The starting design was an antibody Fv modelled against a bacterial CENP-V/GFA domain-containing protein, with its heavy-chain loops supplying most of the interface. Every structure and binding outcome here was computed, and none came from an experiment. Residues are numbered sequentially along each chain.

Target: MLEGTCLCGSVRWNLSSIPTSATACSCTACRRYGTLWAYGWEGEEVTLSGQTTAFVRGDSLSFNFCPACGNVSHWRGLGTNEQGKRRVAVNLRLTEPGPIENVPIRHFDGLDSWESRPDDGKCVKDMWF

Starting design: VH: QVQLQESGPGLVKPSETLSLTCTVSGFSDYILSLHWVRQAPGKGLEWLGVIDSFESIDYNTPFTSRLTISVDTSKNQFSLKLSSVTAADTAVYYCARSSLDGDIHWGQGTLVTVSS VL: EIVLTQSPDFQSVTPKEKVTITCRASQSVIDSLHWYQQKPDQSPKLLIKHASTLLSGIPSRFSGSGSGTDFTLTINSLEAEDAATYYCQQNLKRKWTFGQGTKLEIK

A model of the two together, with the target as the first chain:
Amino acid sequence: MLEGTCLCGSVRWNLSSIPTSATACSCTACRRYGTLWAYGWEGEEVTLSGQTTAFVRGDSLSFNFCPACGNVSHWRGLGTNEQGKRRVAVNLRLTEPGPIENVPIRHFDGLDSWESRPDDGKCVKDMWF
Amino acid sequence: QVQLQESGPGLVKPSETLSLTCTVSGFSDYILSLHWVRQAPGKGLEWLGVIDSFESIDYNTPFTSRLTISVDTSKNQFSLKLSSVTAADTAVYYCARSSLDGDIHWGQGTLVTVSS
Amino acid sequence: EIVLTQSPDFQSVTPKEKVTITCRASQSVIDSLHWYQQKPDQSPKLLIKHASTLLSGIPSRFSGSGSGTDFTLTINSLEAEDAATYYCQQNLKRKWTFGQGTKLEIK
């Protein structure tokens, strides 16, 4: 079980297990936020608490940030599937680095190709020092 | 480059089901939306519905009883089925894909004619 | 549902003139408003995204402005090849909506 909090503590997420990868996306939004994503279904792998402000760009998801301190906490899919499940991703930068330091980085080209780049062997600790 | 290709029969009989597919490069945990839009001859653009890579679906309200949009992730294919068609459903059908950066890429479109 | 209303529906224009097309949204779309050009028998071509960002390869005579509910597409010196139908489109909601279109013809 892994927990993340925004800088002021008012927005929190819980992830049921340590993620197997941390996604770094190169799209213009994710690059500016500097986020590392871990994915799950809301109300299953991921629980969310606290009030956020949503920013929608494109038409698939909203980026959610703490209105008090500005931390980007998660993105949230704009709809649900046939089973009523909603896709979410939590920003791993909101957790302490120790438990995730050896999680591999998945480099996703969200700007041009919309595909993952080849694995380069980097882990979260290579980005926290 | 993202490539989108619509395919399906060009002629459909009244009262039958119109079926189209759109083939798109790869899926991942990156959320992508694929939209269906049509344009009847001499008319404007009409949005039909959307599905994303996690199978979340929205339909345009007039089509909710007749329209089914789906995805087969094993084939990277998105499908549209429109039941009980009439001549009013004659149109060029487009698939279109959107990204988080607001880029929208359209397929070339395929004409479907509803006629006896 | 967010309704987009374009004005005018049709305009006959002279080459070299400045042309202005408006799009009014029934509620704020912030800057999630996009402009397309469609020539006969062609797919819609995205010209401008997010109200004012011109796509690569689009001539600089095209520009967009506005935010919230009132948006404008401008062609600063019309060329004959610009005769087409123009649509606005919003995606603030993933239920897209389009304006009804504005047809430009050359006098």

Both chains met at the target loop spanning R57 to S60. Heavy-chain H35 and S98 and light-chain W96 hydrogen-bonded to target D59, while light-chain H50 engaged target R57. Around them, heavy-chain residues lay against the target aromatics Y39, W41, W75, F108 and W114, and heavy-chain D29 formed salt bridges with target R87 and R106. Each variant was made from, and compared with, the running best, initially this design.

The first variant carried heavy-chain S98R, replacing the CDR-H3 serine that hydrogen-bonded to target D59. It was computed to be strongly unfavorable and was dropped. The arginine could not be placed with confidence. Although its charge complements aspartate, it was probably too long for a site already ringed by binder side chains.

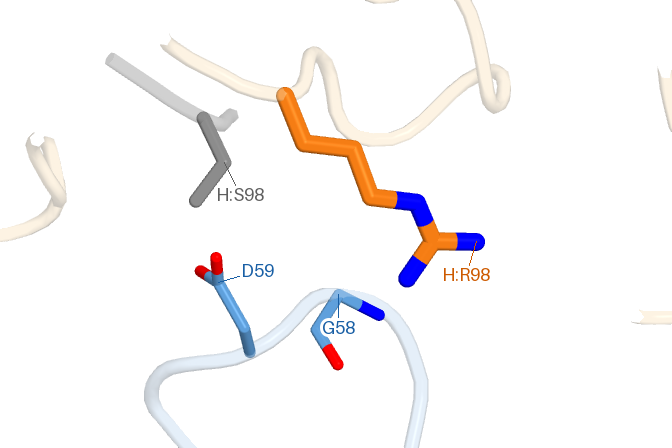
Heavy-chain S98R beside target G58 and D59, with the old side chain gray, the new one orange and target residues blue. Throughout, dashed lines are the polar contacts of just the one model drawn; some don't hold up in repeat predictions, and the text doesn't count them.

Light-chain K93G removed a CDR-L3 lysine that had no consistent contact with the target. The mutation was computed to be strongly favorable and became the running best. The glycine grazed target V56, G58, D59 and L78, and heavy-chain H35 gained packing against target D59 as light-chain R94 lost it. Shedding a long, charged side chain may have let CDR-L3 settle against the target loop.

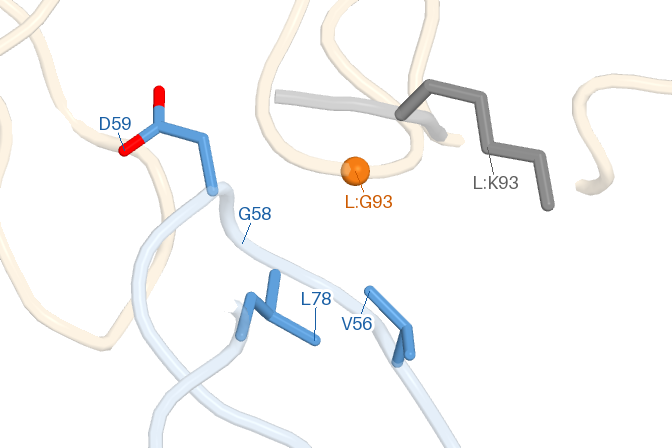
Light-chain K93G near target V56, G58, D59 and L78.

Heavy-chain F54N and L100F came next. The phenylalanine had rested on target W41 and R87, while the leucine only brushed target C25, C27 and L61. The pair was computed to be unfavorable and was not kept. Heavy-chain N54 retained target W41 but lost R87, and heavy-chain F100 packed against target C25 and L61. Losing an aromatic face against arginine may have outweighed the added packing, though neither mutation was tried alone.

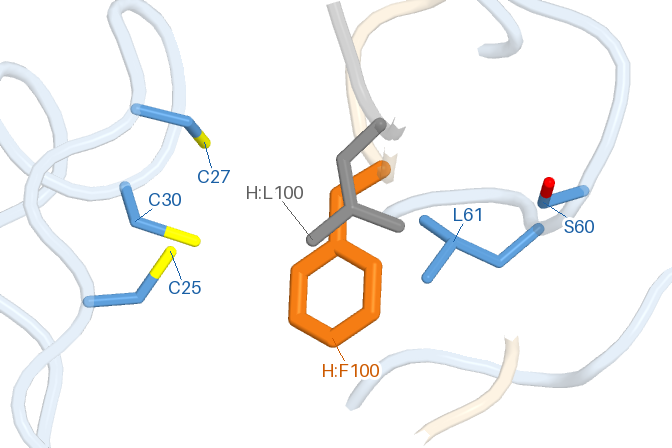
Heavy-chain L100F with target C25, C27, C30, S60 and L61.

Heavy-chain D101P was combined with light-chain G93V. The aspartate had lain against target C27 and hydrogen-bonded to the backbone and side chain of target T28; the glycine had skimmed the target's D59 loop. Computed to be strongly unfavorable, this variant was discarded. The proline made only glancing contact with target T28, R57 and G58, as did the valine with target D59. Proline cannot reproduce the aspartate's hydrogen bonds, a plausible cost, and the branched valine may also have fitted poorly.

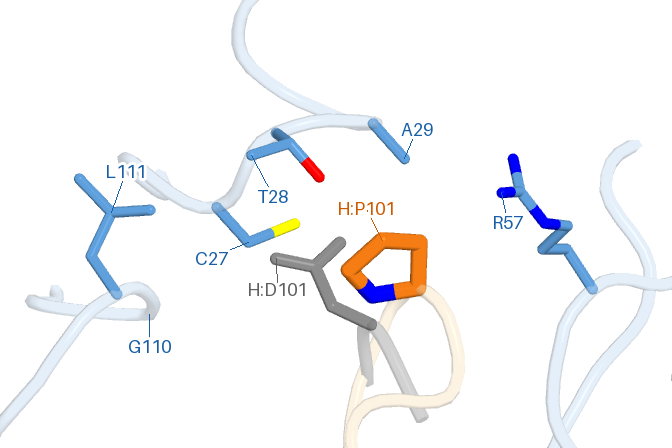
Heavy-chain D101P near target C27, T28, A29 and R57.

Heavy-chain S56A and S99V replaced two serines. The former sat on target G79 and T80, hydrogen-bonding to the T80 backbone, and the latter lay against target W114. Together the mutations were computed to be favorable, and both entered the running best. Alanine and valine kept those packing partners, although the hydrogen bond disappeared. Heavy-chain Y30 gained contact with target W114 as heavy-chain V2 lost it, and heavy-chain L100 reached target F63. Better nonpolar packing could explain the gain, but neither mutation can be credited separately.

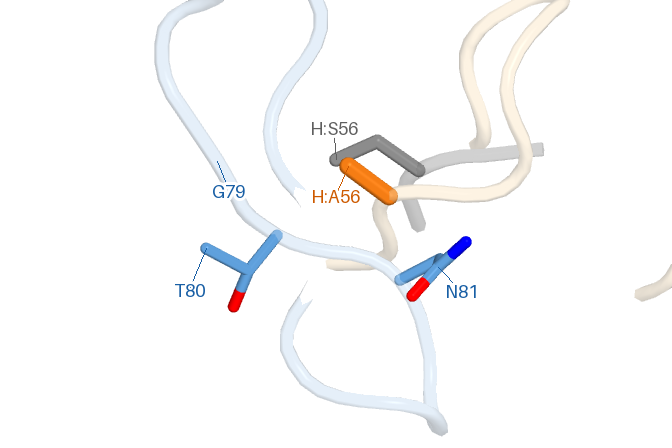
Heavy-chain S56A beside target G79, T80 and N81.

Heavy-chain E55G was paired with light-chain G93N. The glutamate had only grazed target T80, N81 and E82, while the glycine by now shared a backbone hydrogen bond with target G58. The result was computed to be about neutral, so the running best stood. Heavy-chain G55 kept the same faint contacts. Light-chain N93 lost the hydrogen bond and brushed target V56, against which light-chain L92 no longer packed. That bond was apparently dispensable here, unless the two mutations offset each other.

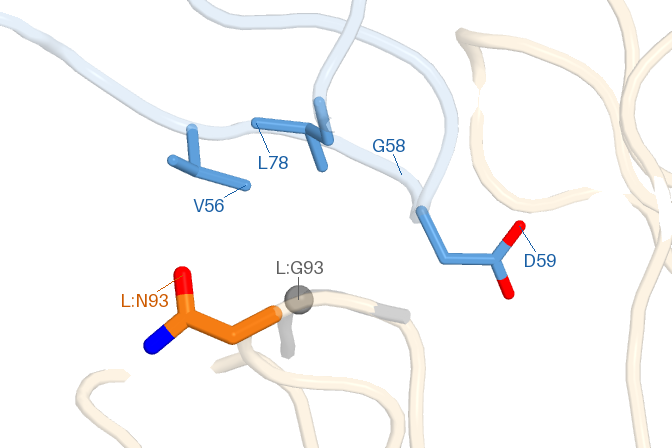
Light-chain G93N with target V56, G58, D59 and L78.

Heavy-chain F54Y and V99P changed the ring resting on target W41 and R87 and the valine against target W114. They were computed to make little difference and were not retained. Both new residues kept the same partners, suggesting that tyrosine preserved the aromatic face and proline offered a comparable nonpolar surface.

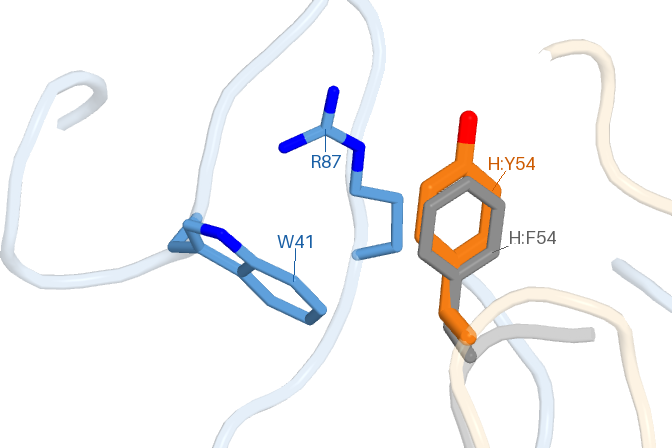
Heavy-chain F54Y beside target W41 and R87.

Heavy-chain D101T and light-chain I30L altered the aspartate bonded to target T28 and an isoleucine in faint contact with target F55. This combination was computed to be unfavorable and was set aside. The threonine still met target C27 but lost the hydrogen bonds to T28, while the leucine grazed target V56. As with proline, losing the carboxylate's bonds was a likely cost, though the second mutation may have contributed.

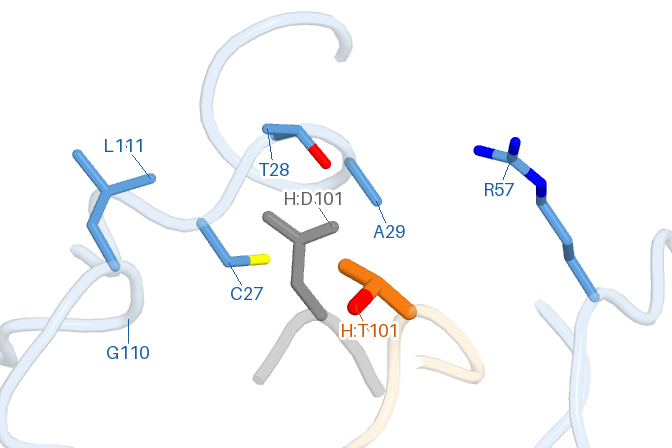
Heavy-chain D101T near target C27, T28, A29 and R57.

Another variant joined heavy-chain I31L to light-chain G93N. The isoleucine had packed against target S60 and W75, and the glycine had bonded to the backbone of target G58. It was computed to be unfavorable, leaving the running best unchanged. The leucine kept its partners and added target L61, while the asparagine again lost the backbone bond. The earlier neutral variant containing this asparagine points tentatively to the leucine, but the leucine's contacts do not explain a penalty.

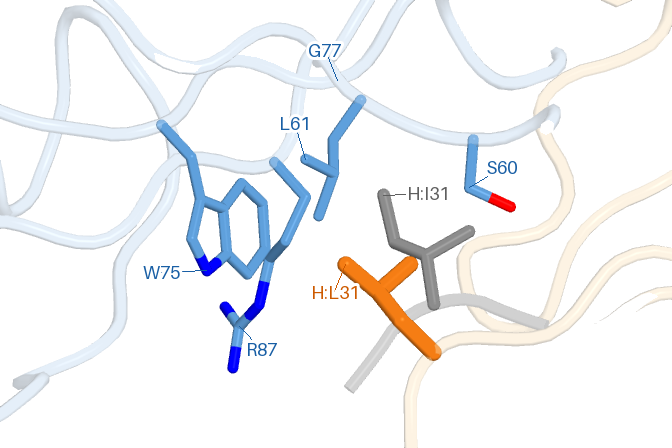
Heavy-chain I31L with target S60, L61 and W75.

Light-chain N91L and G93Y replaced an asparagine nestled against target G58 and D59 and the glycine bonded to target G58. The pair was computed to be strongly unfavorable and was dropped. The leucine only skimmed the asparagine's former partners, and the tyrosine leaned on target V56 without the backbone bond. Added bulk and a nonpolar group beside a carboxylate probably suited this polar loop poorly.

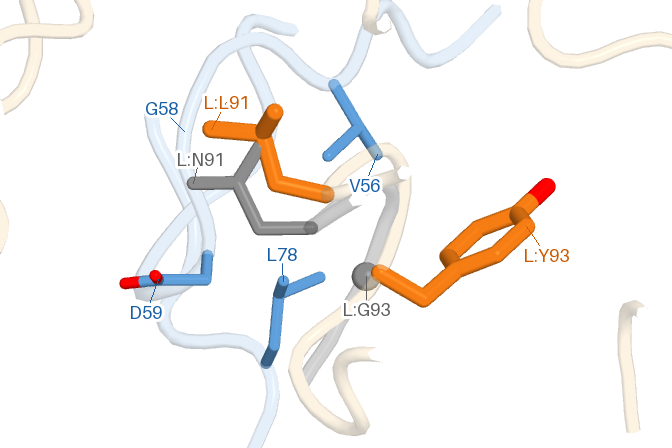
Light-chain N91L and G93Y near target V56, G58, D59 and L78.

Light-chain G93Y was also tried with light-chain S32A, changing the same glycine and a serine that lightly touched target R57 and G58. The variant was computed to be unfavorable and was not carried forward. The alanine made no lasting contact, and the tyrosine again traded the bond with target G58 for packing on V56. Both tyrosine variants suggest a poor exchange, although neither isolated it.

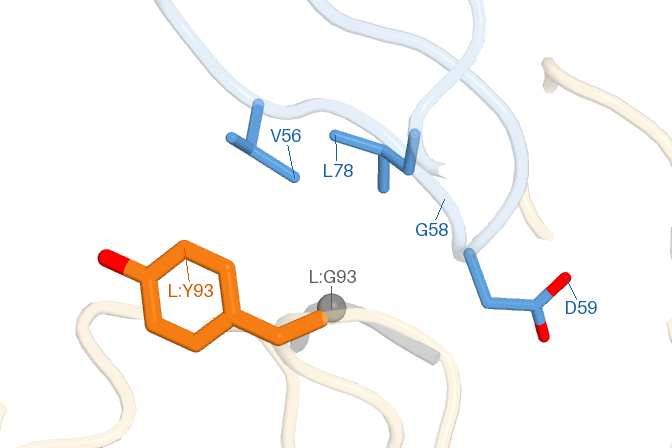
Light-chain G93Y beside target V56, G58, D59 and L78.

Heavy-chain Y30F removed the hydroxyl from a tyrosine that contacted target C25, W37, Y39, F108 and W114 and hydrogen-bonded to W37. Its effect was computed to be roughly neutral, and the running best stayed. The phenylalanine lay against target T23, Y39, R106 and F108, so the hydrogen bond seemed to bring little net benefit.

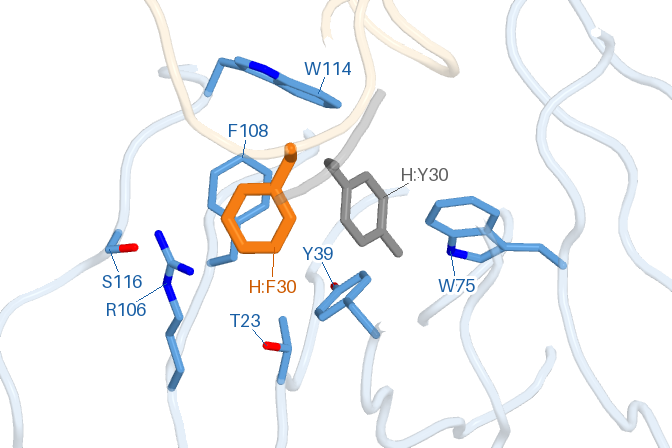
Heavy-chain Y30F with target T23, Y39, R106, F108 and W114.

Heavy-chain Y30L and light-chain S32D changed that same tyrosine among the target's aromatics and the serine grazing target R57 and G58. Computed to be favorable, the pair became the running best. The leucine kept only target Y39 and F108, the aspartate hydrogen-bonded to the backbone of target G58, and heavy-chain S33 gained a bond to the backbone of target D59. A smaller hydrophobe may have sufficed while the target loop gained polar partners, but the contributions were not separated.

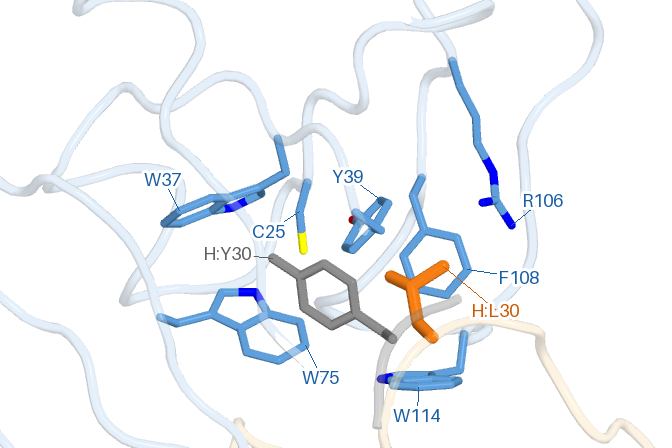
Heavy-chain Y30L near target C25, W37, Y39, F108 and W114.

Heavy-chain S98G and light-chain W96V each replaced a residue hydrogen-bonded to target D59. The outcome was computed to be strongly unfavorable, and neither was kept. The glycine scarcely reached target D59, and the valine had no stable contact. Heavy-chain S33 switched from that aspartate's backbone to its side chain, and heavy-chain L100 lost target R57 and F63. The carboxylate was probably left short of hydrogen-bond donors.

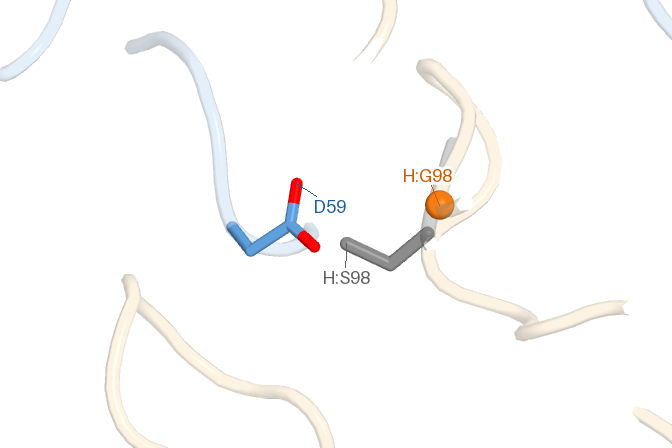
Heavy-chain S98G beside target D59.

Heavy-chain L32Y and H35V changed a leucine lying on target W114 and a histidine that both packed against and hydrogen-bonded to target D59. This variant was computed to be unfavorable and was discarded. The tyrosine left target W114 and merely brushed S60, while the valine made no steady contact. Heavy-chain S33 again shifted to the side chain of target D59, and heavy-chain F54 moved from target W41 to W75. Either the lost hydrophobic contact or the lost hydrogen bond could account for the decline.

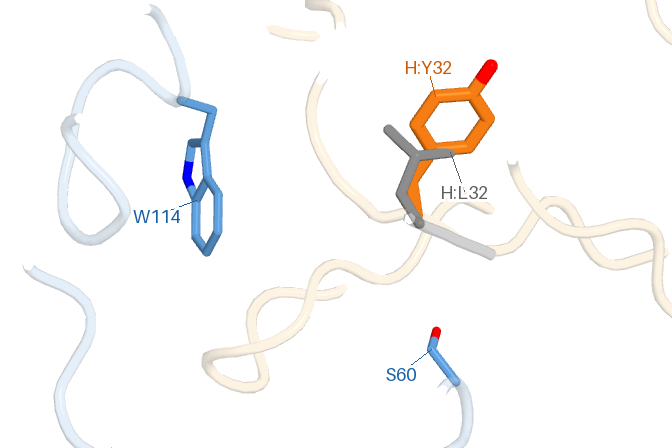
Heavy-chain L32Y with target S60 and W114.

The best design overall carried heavy-chain Y30L, S56A and S99V with light-chain S32D and K93G. It was computed to be strongly favorable relative to the start, with a confidently predicted interface.

Final design: VH: QVQLQESGPGLVKPSETLSLTCTVSGFSDLILSLHWVRQAPGKGLEWLGVIDSFEAIDYNTPFTSRLTISVDTSKNQFSLKLSSVTAADTAVYYCARSVLDGDIHWGQGTLVTVSS VL: EIVLTQSPDFQSVTPKEKVTITCRASQSVIDDLHWYQQKPDQSPKLLIKHASTLLSGIPSRFSGSGSGTDFTLTINSLEAEDAATYYCQQNLGRKWTFGQGTKLEIK

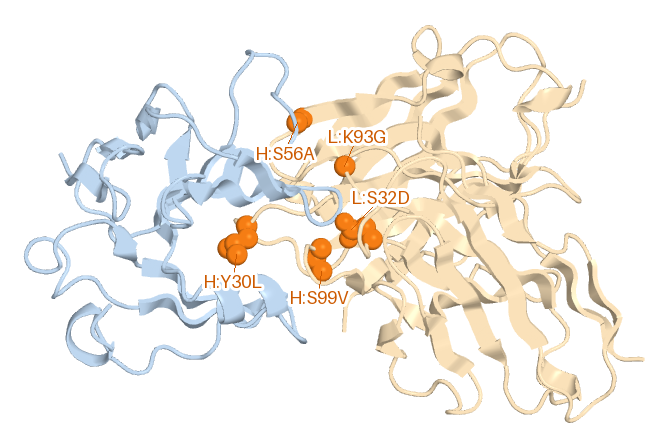
The whole final complex, with the target pale blue, the binder pale orange and side chains that differ from the start as orange spheres.

The predictions favored a close, polar fit around target R57 to S60. Heavy-chain S33, H35 and S98 and light-chain N91 and W96 hydrogen-bonded to target D59, light-chain D32 and G93 met the backbone of target G58, and light-chain D31 and H50 engaged target R57. Glycine in place of lysine at light-chain 93 was the only gain traced to a single mutation. Heavy-chain D101 supplied a separate polar anchor at target T28, and heavy-chain D29 paired with target R106.

Elsewhere, the predictions favored modest nonpolar side chains: heavy-chain L30 on target Y39 and F108, heavy-chain I31 on target W75, heavy-chain L32 and V99 on target W114, and heavy-chain A56 on target G79 and T80. An aromatic ring at heavy-chain 54 suited target W41 and R87. Mostly on the evidence of paired mutations, the predictions argued against arginine at heavy-chain 98, long, branched or aromatic residues at light-chain 93, and removing the hydrogen-bond partners of target D59 or T28.